# Reading the MmeI surface through nanobody substitutions

## What is the target, and where does the nanobody sit?

The target is MmeI, a type IIL restriction-modification enzyme from Coriobacteriales; the sequence shown may be one domain of it. Enzymes of this type combine DNA cutting and DNA methylation in a single protein.

Target sequence: MAGTKADAEAFAKRWAGRGDETQEGRSYWIDLFQNVLGVEDAIERLKFEVPVHTDSGSSHAGYIDVLIPSASALVEMKGKDVDLDKKEVRQGREVTPAEQGRGYAVGLPLNQQPRYVIACNFREIRVYDRNVNPLCTGDEYLRLELVELPKNLPALKFLNGGGVSS

The binder is a nanobody, numbered sequentially along its chain, as is the target.

Starting nanobody: QVQLQESGGGLVQAGGSLRLSCAASGTISDFNSMGWYRQAPGKERELVAGIILGALTNYADSVKSRFTISRDNAKNTVYLQMNSLKPEDTAVYYCAAGEGTFFDFDYWGQGTQVTVSS

Predicted starting complex, target first:
């Protein structure tokens, strides 16, 4: 059964003021899938800490925090205090979390590259559609703040079983 | 077939306000997203504001807190309330709409001129 407004309110209350990137990212996404989206097999749909190789010549360039193959999405998690517009230097370039996630997406085999890149700091979820915004830059993304989740549950429908088909 | 028609543009002094409207002809109950873009002379078209999946809004940093996007589904109309206008806001403003969720716009208006004089 799809989640209710009350389930989304409970989720928002559970996560208010929380967000340790390394310790709580898995719990956040499992909680979201099971208790808000009503996905019974969340563990089977969510892959965590997926290694990614780049053309830089290293064994690994990094890890995808959450990969969601059924929704053609990946998630780059940041801690609750990180501004999702803030750039970090990676390999001599300044990148936002979304640009970092895009870098990981293109490091996967072509037929496994997700359409959606998600940047999340527990307080907001930003969804970038690579079909519209291939570089995952600028202001063209869906923004969903945790406190607005109860009013905007349909925004996450694409996560429940393969994206928006209708 | 869907057509979008902007209105409400014009000449206004800096600090003033305008309200843009965009009416859709045809059935728009399936639109998941609508938005406003603008293009100033010699510049690329840029996002101003979007209203996605009901009431989720996103704004360009340059207009945040000054502009408000809203939608009236009963009238098949989206609005852009523009307050505290600056000369830098001078541009042709385009309405856009789509069935996609992430600024995947299939339909565009012809544009309305907004000119902000100092």
């Amino acid at each position: 059964m799809a989640g209710t407004k009350a389930d989304a309110e409970a989720f928002a209350k559970r996560w208010a003021g929380r967000g340790d990137e390394t310790q709580e990212g898995r719990s956040y996404w499992i909680d979201l899938f099971q208790n808000v989206l009503g996905v019974e097999d969340a563990i089977e749909r969510l892959k965590f800490e997926v290694p990614v190789h780049t053309d830089s010549g290293s064994s690994h360039a990094g890890y995808i925090d959450v990969l969601i193959p059924s929704a053609s999405a990946l998630v780059e998690m940041k801690g609750k205090d990180v501004d999702l517009d803030k750039k970090e230097v990676r390999q001599g370039r300044e990148v936002t979390p979304a640009e970092q996630g895009r870098g990981y997406a293109v490091g996967l085999p072509l037929n496994q590259q997700p359409r959606y890149v998600i940047a999340c700091n527990f307080r907001e979820i930003r969804v970038y559609d690579r079909n519209v915004n291939p570089l995952c830059t600028g202001d063209e993304y869906l923004r969903l703040e945790l406190v607005e989740l109860p009013k905007n549950l349909p925004a996450l429908k694409f996560l429940n079983g393969g994206g928006v088909s209708s | 077939q869907v057509q979008l028609q902007e209105s409400g543009g014009g000449l206004v002094q800096a600090g003033g306000s305008l309200r843009l409207s965009c009416a859709a002809s045809g059935t728009i109950s399936d639109f998941n997203s609508m938005g406003w873009y603008r293009q100033a002379p010699g510049k690329e078209r840029e996002l101003v504001a979007g209203i996605i999946l009901g009431a989720l809004t996103n704004y360009a940093d340059s207009v945040k807190s000054r502009f408000t996007i809203s939608r009236d589904n009963a009238k098949n109309t989206v609005y852009l309330q523009m307050n505290s206008l600056k000369p830098e806001d001078t541009a042709v403003y385009y309405c856009a709409a789509g069935e996609g969720t992430f600024f995947d716009f299939d339909y565009w208006g012809q544009g309305t001129q907004v000119t902000v004089s100092s």

The structures and binding outcomes described here are all computed estimates, and only experiments could confirm them.

The modelled site on the target mixes greasy and polar surface. Target residues Y116, V127, D129, L142 and F158 surround F102 from the binder's CDR3. Nearby, binder F103 lies against target E140 and Y141, and D104 against V132. From CDR2, binder I52 touches target L142, L53 rests on P154 and A155, and L56 reaches L142, L144 and N152. The side chain of binder N58 hydrogen-bonds to the target backbone at D139 and Y141. Framework residues Y37 and L47 complete the contact around D139 and E140, while binder D61 sits close to the like-charged D85 and D139.

## F102A/F103V

If F102A and F103V were made together in CDR3, would you call the result a stronger or weaker binder?

Result: Weaker, by prediction, so the starting nanobody remains the working design. F102 fills the greasy pocket and F103 covers target E140 and Y141. With both rings replaced by small side chains, the model no longer settles on a dependable pose. Lost greasy surface is a likely reason, but the pair cannot show which substitution matters more.

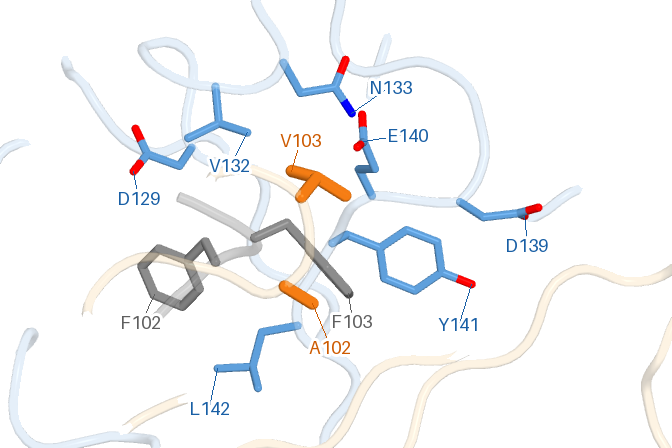
Close-up of F102A/F103V laid onto the earlier design's pose, with the old side chains gray, the new ones orange and target residues including D139, E140, Y141 and L142 blue. These views use one predicted model apiece and draw its polar contacts as dashes; the text counts only contacts that most of the models share.

## F102A

Would you expect F102A alone to help this binder engage the target?

Result: No, it is predicted to hinder engagement, and the working design is unchanged. F102 touches target Y116, V127, D129, L142 and F158, while alanine keeps only a stub of that side chain. The variant's placement is uncertain. The inference is that alanine is too small to replace the ring's broad contact.

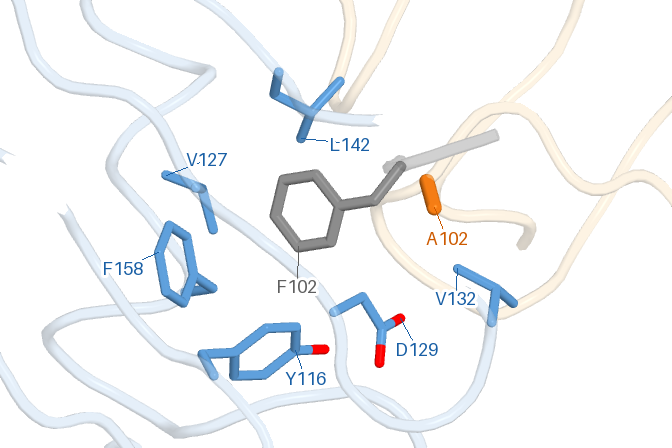
Close-up of F102A with target residues Y116, V127, D129, V132, L142 and F158.

## L56W

After L56W in CDR2, does binding to the target go down?

Result: Yes, the prediction is that it goes down, and L56 stays. This leucine lies against target L142, L144 and N152. Tryptophan is also greasy but much larger, and the model cannot place it with confidence. Its bulk may be hard to fit where leucine sits.

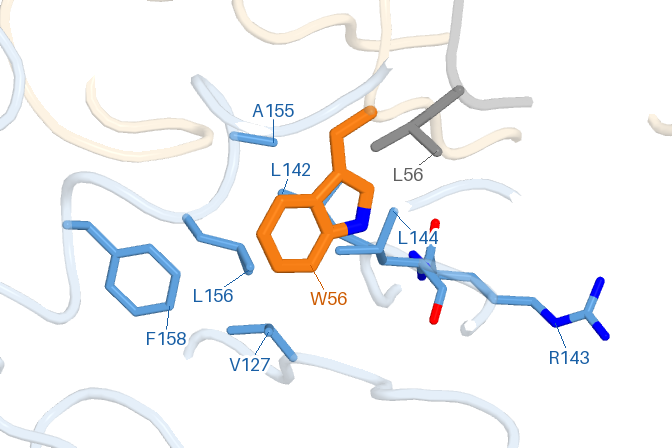
Close-up of L56W with target residues including L142, R143, L144 and A155.

## N58Y

Is there reason to worry that N58Y might wreck binding?

Result: Yes, binding is predicted to worsen, so N58 is kept. In the working design, the N58 side chain hydrogen-bonds to the target backbone at D139 and Y141. Tyrosine can also form hydrogen bonds, but it is far bulkier, and no reliable pose emerges. Size is a plausible reason, though the contacts cannot confirm it.

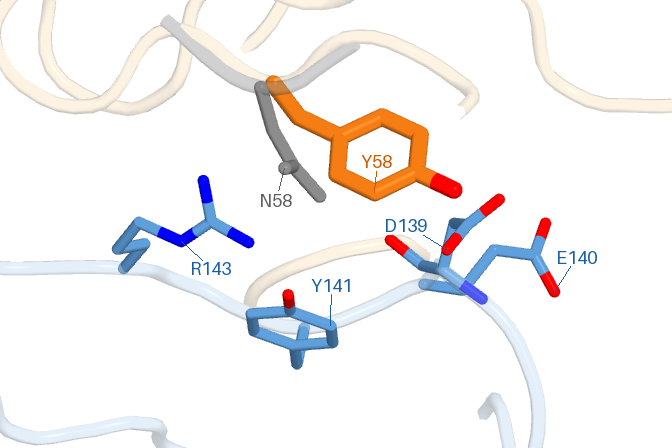
Close-up of N58Y laid onto the earlier design's pose, with target residues D139, E140, Y141 and R143.

## L56G

If L56G were made, would you call the result a stronger or weaker binder?

Result: Weaker, according to the prediction, and the working design still carries L56. Glycine has no side chain to offer target L142, L144 and N152 in leucine's place. The model's answer is again unsettled. Losing the greasy side chain is the probable cost.

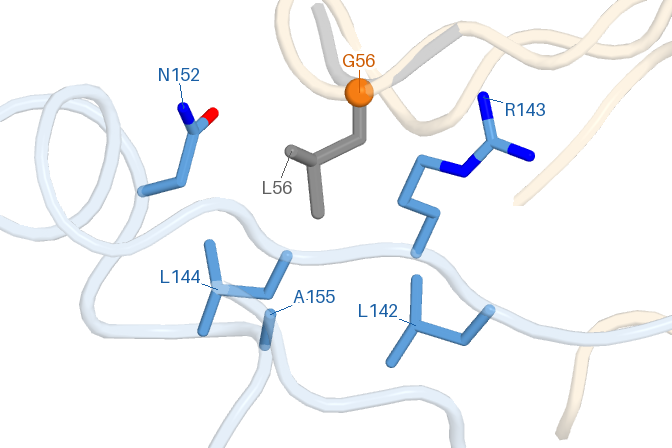
Close-up of L56G laid onto the earlier design's pose, with target residues L142, R143, L144, N152 and A155.

## I52V

Would you expect I52V, also in CDR2, to help the binder engage the target?

Result: No, it should hinder engagement, the prediction says, and I52 is retained. Isoleucine touches target L142. Valine is equally nonpolar but slightly smaller, so it may fill the space less well. With the variant's pose in doubt, that remains a tentative reading.

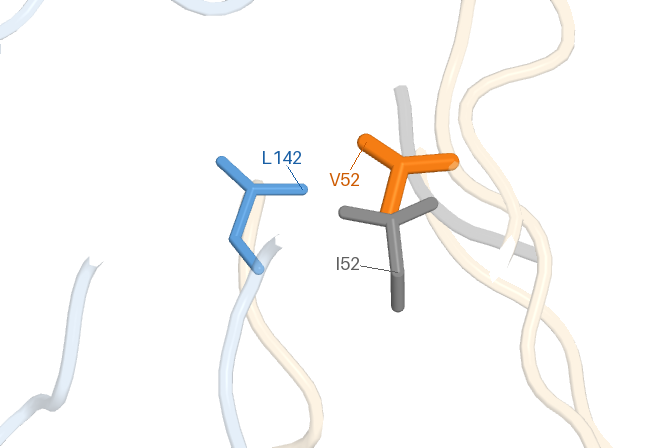
Close-up of I52V with target residue L142.

## A55S

After A55S in CDR2, is binding to the target going down?

Result: No, it is predicted to go up instead, by a large margin, and S55 joins the working design. A55 makes only slight contact with target N152, whereas S55 hydrogen-bonds to it. A small polar side chain plausibly suits this polar neighbor. The gain comes even though L56 gives up its contact with target L142.

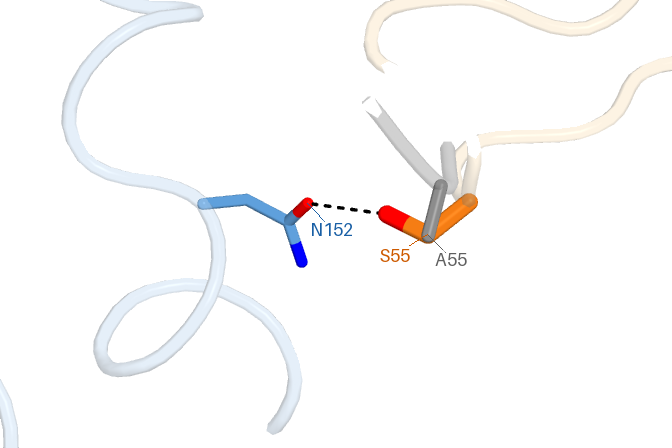
Close-up of A55S with target residue N152.

## T101M/F103I

Is T101M combined with F103I in CDR3 a threat to binding?

Result: Yes, binding is predicted to worsen greatly, so neither substitution is carried forward. T101 only grazes target L142, while F103 lies across E140 and Y141. Neither replacement has a trustworthy position in the model. Losing the aromatic ring at 103 may contribute, but the two effects cannot be separated.

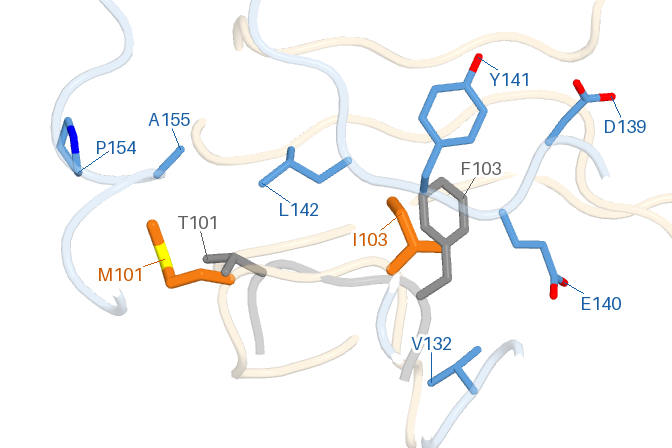
Close-up of T101M/F103I with target residues including E140, Y141, L142, P154 and A155.

## I52F/L56D

If I52F and L56D were made together, would the binder be stronger or weaker?

Result: Much weaker, by prediction, and the working design keeps I52 and L56. Before the change, I52 touches target L142, and L56 lies against L144, E148 and N152. The paired variant has no dependable pose. Aspartate brings a negative charge near the like-charged E148, a possible penalty, but the share due to I52F is unknown.

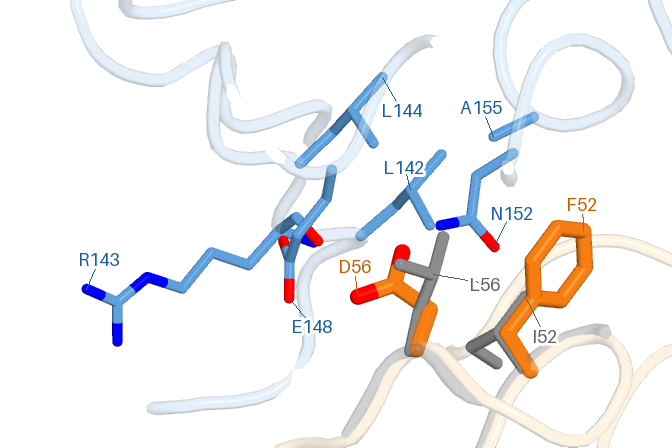
Close-up of I52F/L56D laid onto the earlier design's pose, with target residues including L142, L144, E148 and N152.

## L53V

Would you expect L53V in CDR2 to help the binder engage the target?

Result: No, it is expected to hinder engagement, leaving L53 in place. Leucine rests on target P154 and A155; valine still touches P154 but no longer A155. The shorter side chain probably covers less of this greasy patch.

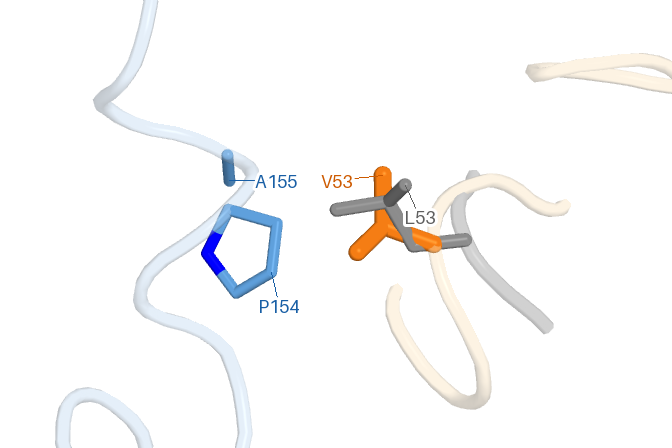
Close-up of L53V with target residues P154 and A155.

## G54E

With G54E added beside S55, does binding to the target go down?

Result: No, it is predicted to go up, and E54 enters the working design. G54 has no steady contact with the target, and E54 gains only a faint touch on N152. Meanwhile, the hydrogen bond from S55 to N152 disappears. These contacts do not explain the improvement.

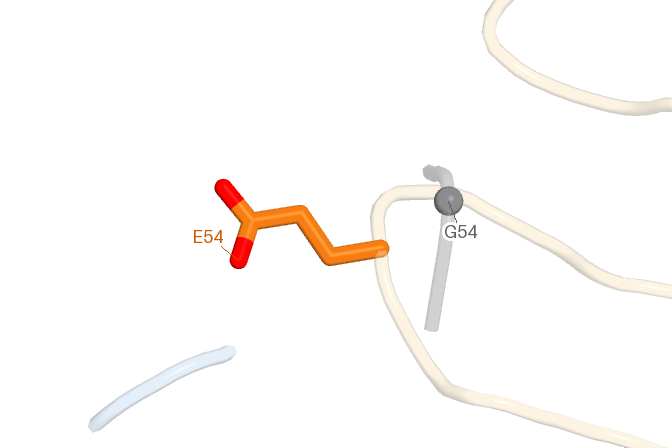
Close-up of G54E, with no target residue near enough to be drawn.

## T101L/F103Y

Could T101L and F103Y, made together in CDR3, spoil binding?

Result: No, they should enhance it greatly, on this prediction, and both join the working design. T101 barely meets target L142 and A155, while L101 settles against A155. Y103 keeps F103's contacts with E140 and Y141. In CDR2, S55 now hydrogen-bonds to target E148 and N152, and the E54 backbone also bonds to N152. Added greasy contact at 101 may help, but the pair does not reveal how much each substitution contributes.

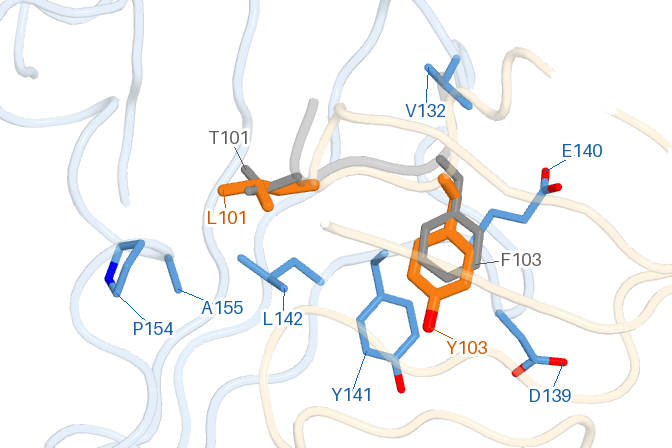
Close-up of T101L/F103Y with target residues including E140, Y141, L142, P154 and A155.

## F102Y

If F102Y were made, would you call the result a stronger or weaker binder?

Result: Weaker, the prediction suggests, so F102 stays. Tyrosine keeps every target contact of the phenylalanine and adds a hydrogen bond to the backbone of A155. However, the CDR2 hydrogen bonds from E54 and S55 to N152, and from S55 to E148, are lost. The new polar contact seems not to repay those losses.

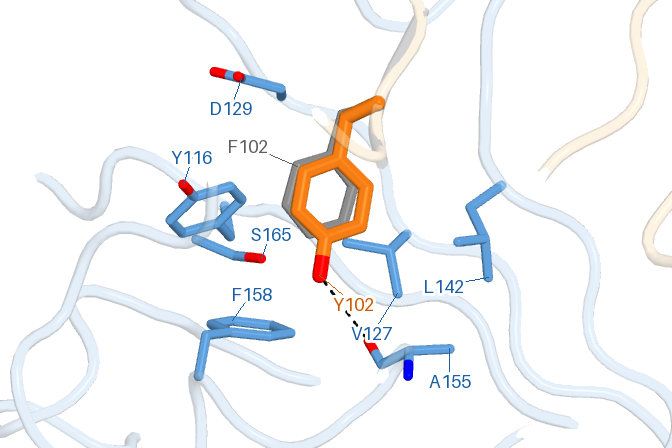
Close-up of F102Y with target residues including Y116, V127, L142, A155 and F158.

## E54D/N58D

Would you expect E54D with N58D to help the binder engage the target?

Result: No, the pair is predicted to hinder engagement severely, and the working design keeps E54 and N58. The E54 backbone hydrogen-bonds to target N152; the N58 side chain bonds to the backbone of D139 and lies against Y141. The variant cannot be placed reliably. N58D puts a negative charge near target D139, which may repel it, though the trial does not isolate that effect.

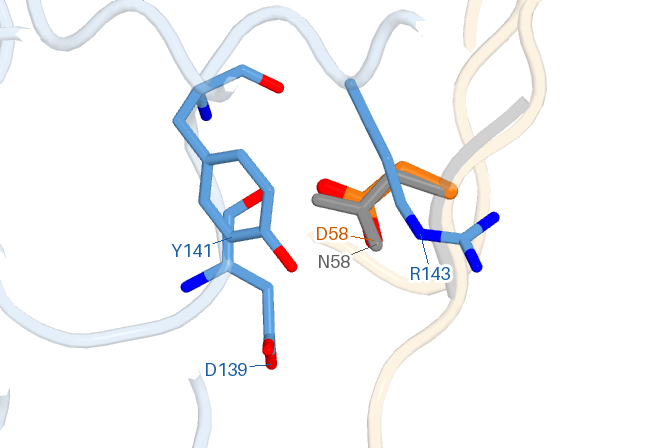
Close-up of N58D from this paired trial, laid onto the earlier design's pose, with target residues D139, Y141 and R143.

## F102V

After F102V, is binding to the target going down?

Result: Yes, it is predicted to go down sharply, and F102 is kept. Valine is greasy, but it lacks the ring that reaches target Y116, V127, D129, L142 and F158. No firm pose is found. Nonpolar character alone seems insufficient here; size probably matters too.

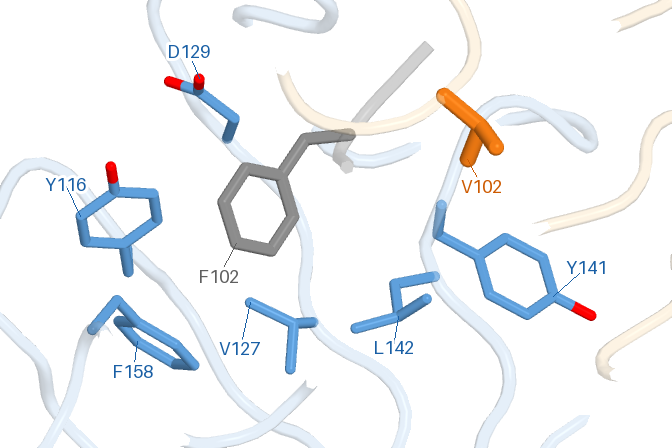
Close-up of F102V laid onto the earlier design's pose, with target residues including Y116, V127, L142 and F158.

## L56Y

Should one worry that L56Y will damage binding?

Result: Yes, binding is predicted to worsen greatly, and L56 remains. Leucine now touches target L142, L144, E148 and N152. Tyrosine is larger and carries a polar group, and its placement is unclear. Poor fit is a reasonable inference, not something the model shows directly.

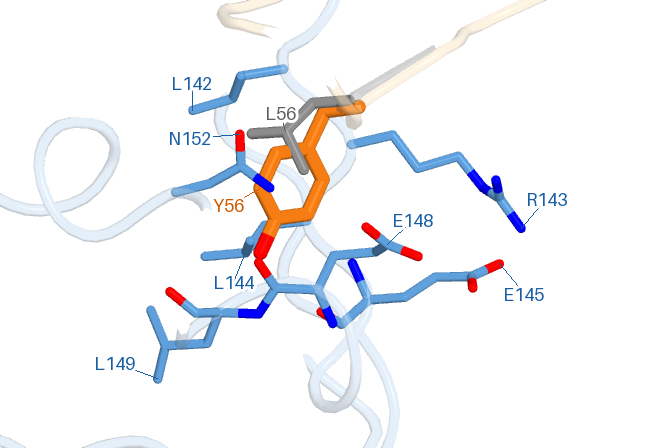
Close-up of L56Y laid onto the earlier design's pose, with target residues including L142, L144, E148 and N152.

## L56T

If L56T were made, would the binder be stronger or weaker?

Result: Much weaker, by prediction, so the working design again keeps L56. T56 hydrogen-bonds to target N152 and touches R143, and N58 gains a hydrogen bond to R143. But leucine's contacts with L142, L144 and E148 go, as do L53's contact with P154 and the hydrogen bonds from E54 and S55 to N152. The smaller, more polar threonine appears a poor substitute for leucine's greasy reach.

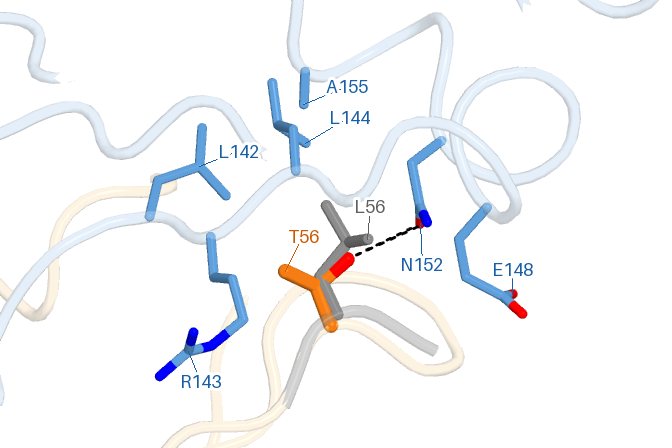
Close-up of L56T with target residues including L142, R143, L144, E148 and N152.

## Which design comes out best?

The best design carries A55S, G54E, T101L and F103Y, and is predicted to bind far better than the starting nanobody.

Final nanobody: QVQLQESGGGLVQAGGSLRLSCAASGTISDFNSMGWYRQAPGKERELVAGIILESLTNYADSVKSRFTISRDNAKNTVYLQMNSLKPEDTAVYYCAAGEGLFYDFDYWGQGTQVTVSS

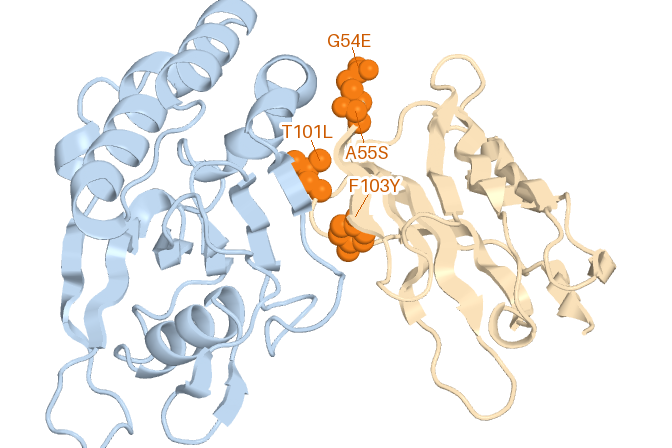
The whole final complex, with the target pale blue, the binder pale orange and the side chains that differ from the start shown as orange spheres.

## What does this target want from a binder?

The predictions favor a large, nonpolar aromatic ring at binder position 102, set among target Y116, V127, D129, L142 and F158. Alanine and valine fall short there, and so does tyrosine, despite its added hydrogen bond.

At 56, they favor leucine: greasy and of middling size. Tryptophan, tyrosine, glycine and threonine all do worse, as does aspartate when paired with I52F. Isoleucine at 52 and leucine at 53 are also preferred over the slightly smaller valine.

The polar edge near target E148 and N152 suits serine at 55. Glutamate at 54 is favored over glycine, for reasons the contacts leave open. Asparagine at 58 suits the backbone around D139; tyrosine does worse, and aspartate fails in a paired trial, so added negative charge there is best treated with caution.

Leucine at 101 and tyrosine at 103 are favored together, with their separate shares unknown. Binder D61, still close to the like-charged target D139, remains an untested question.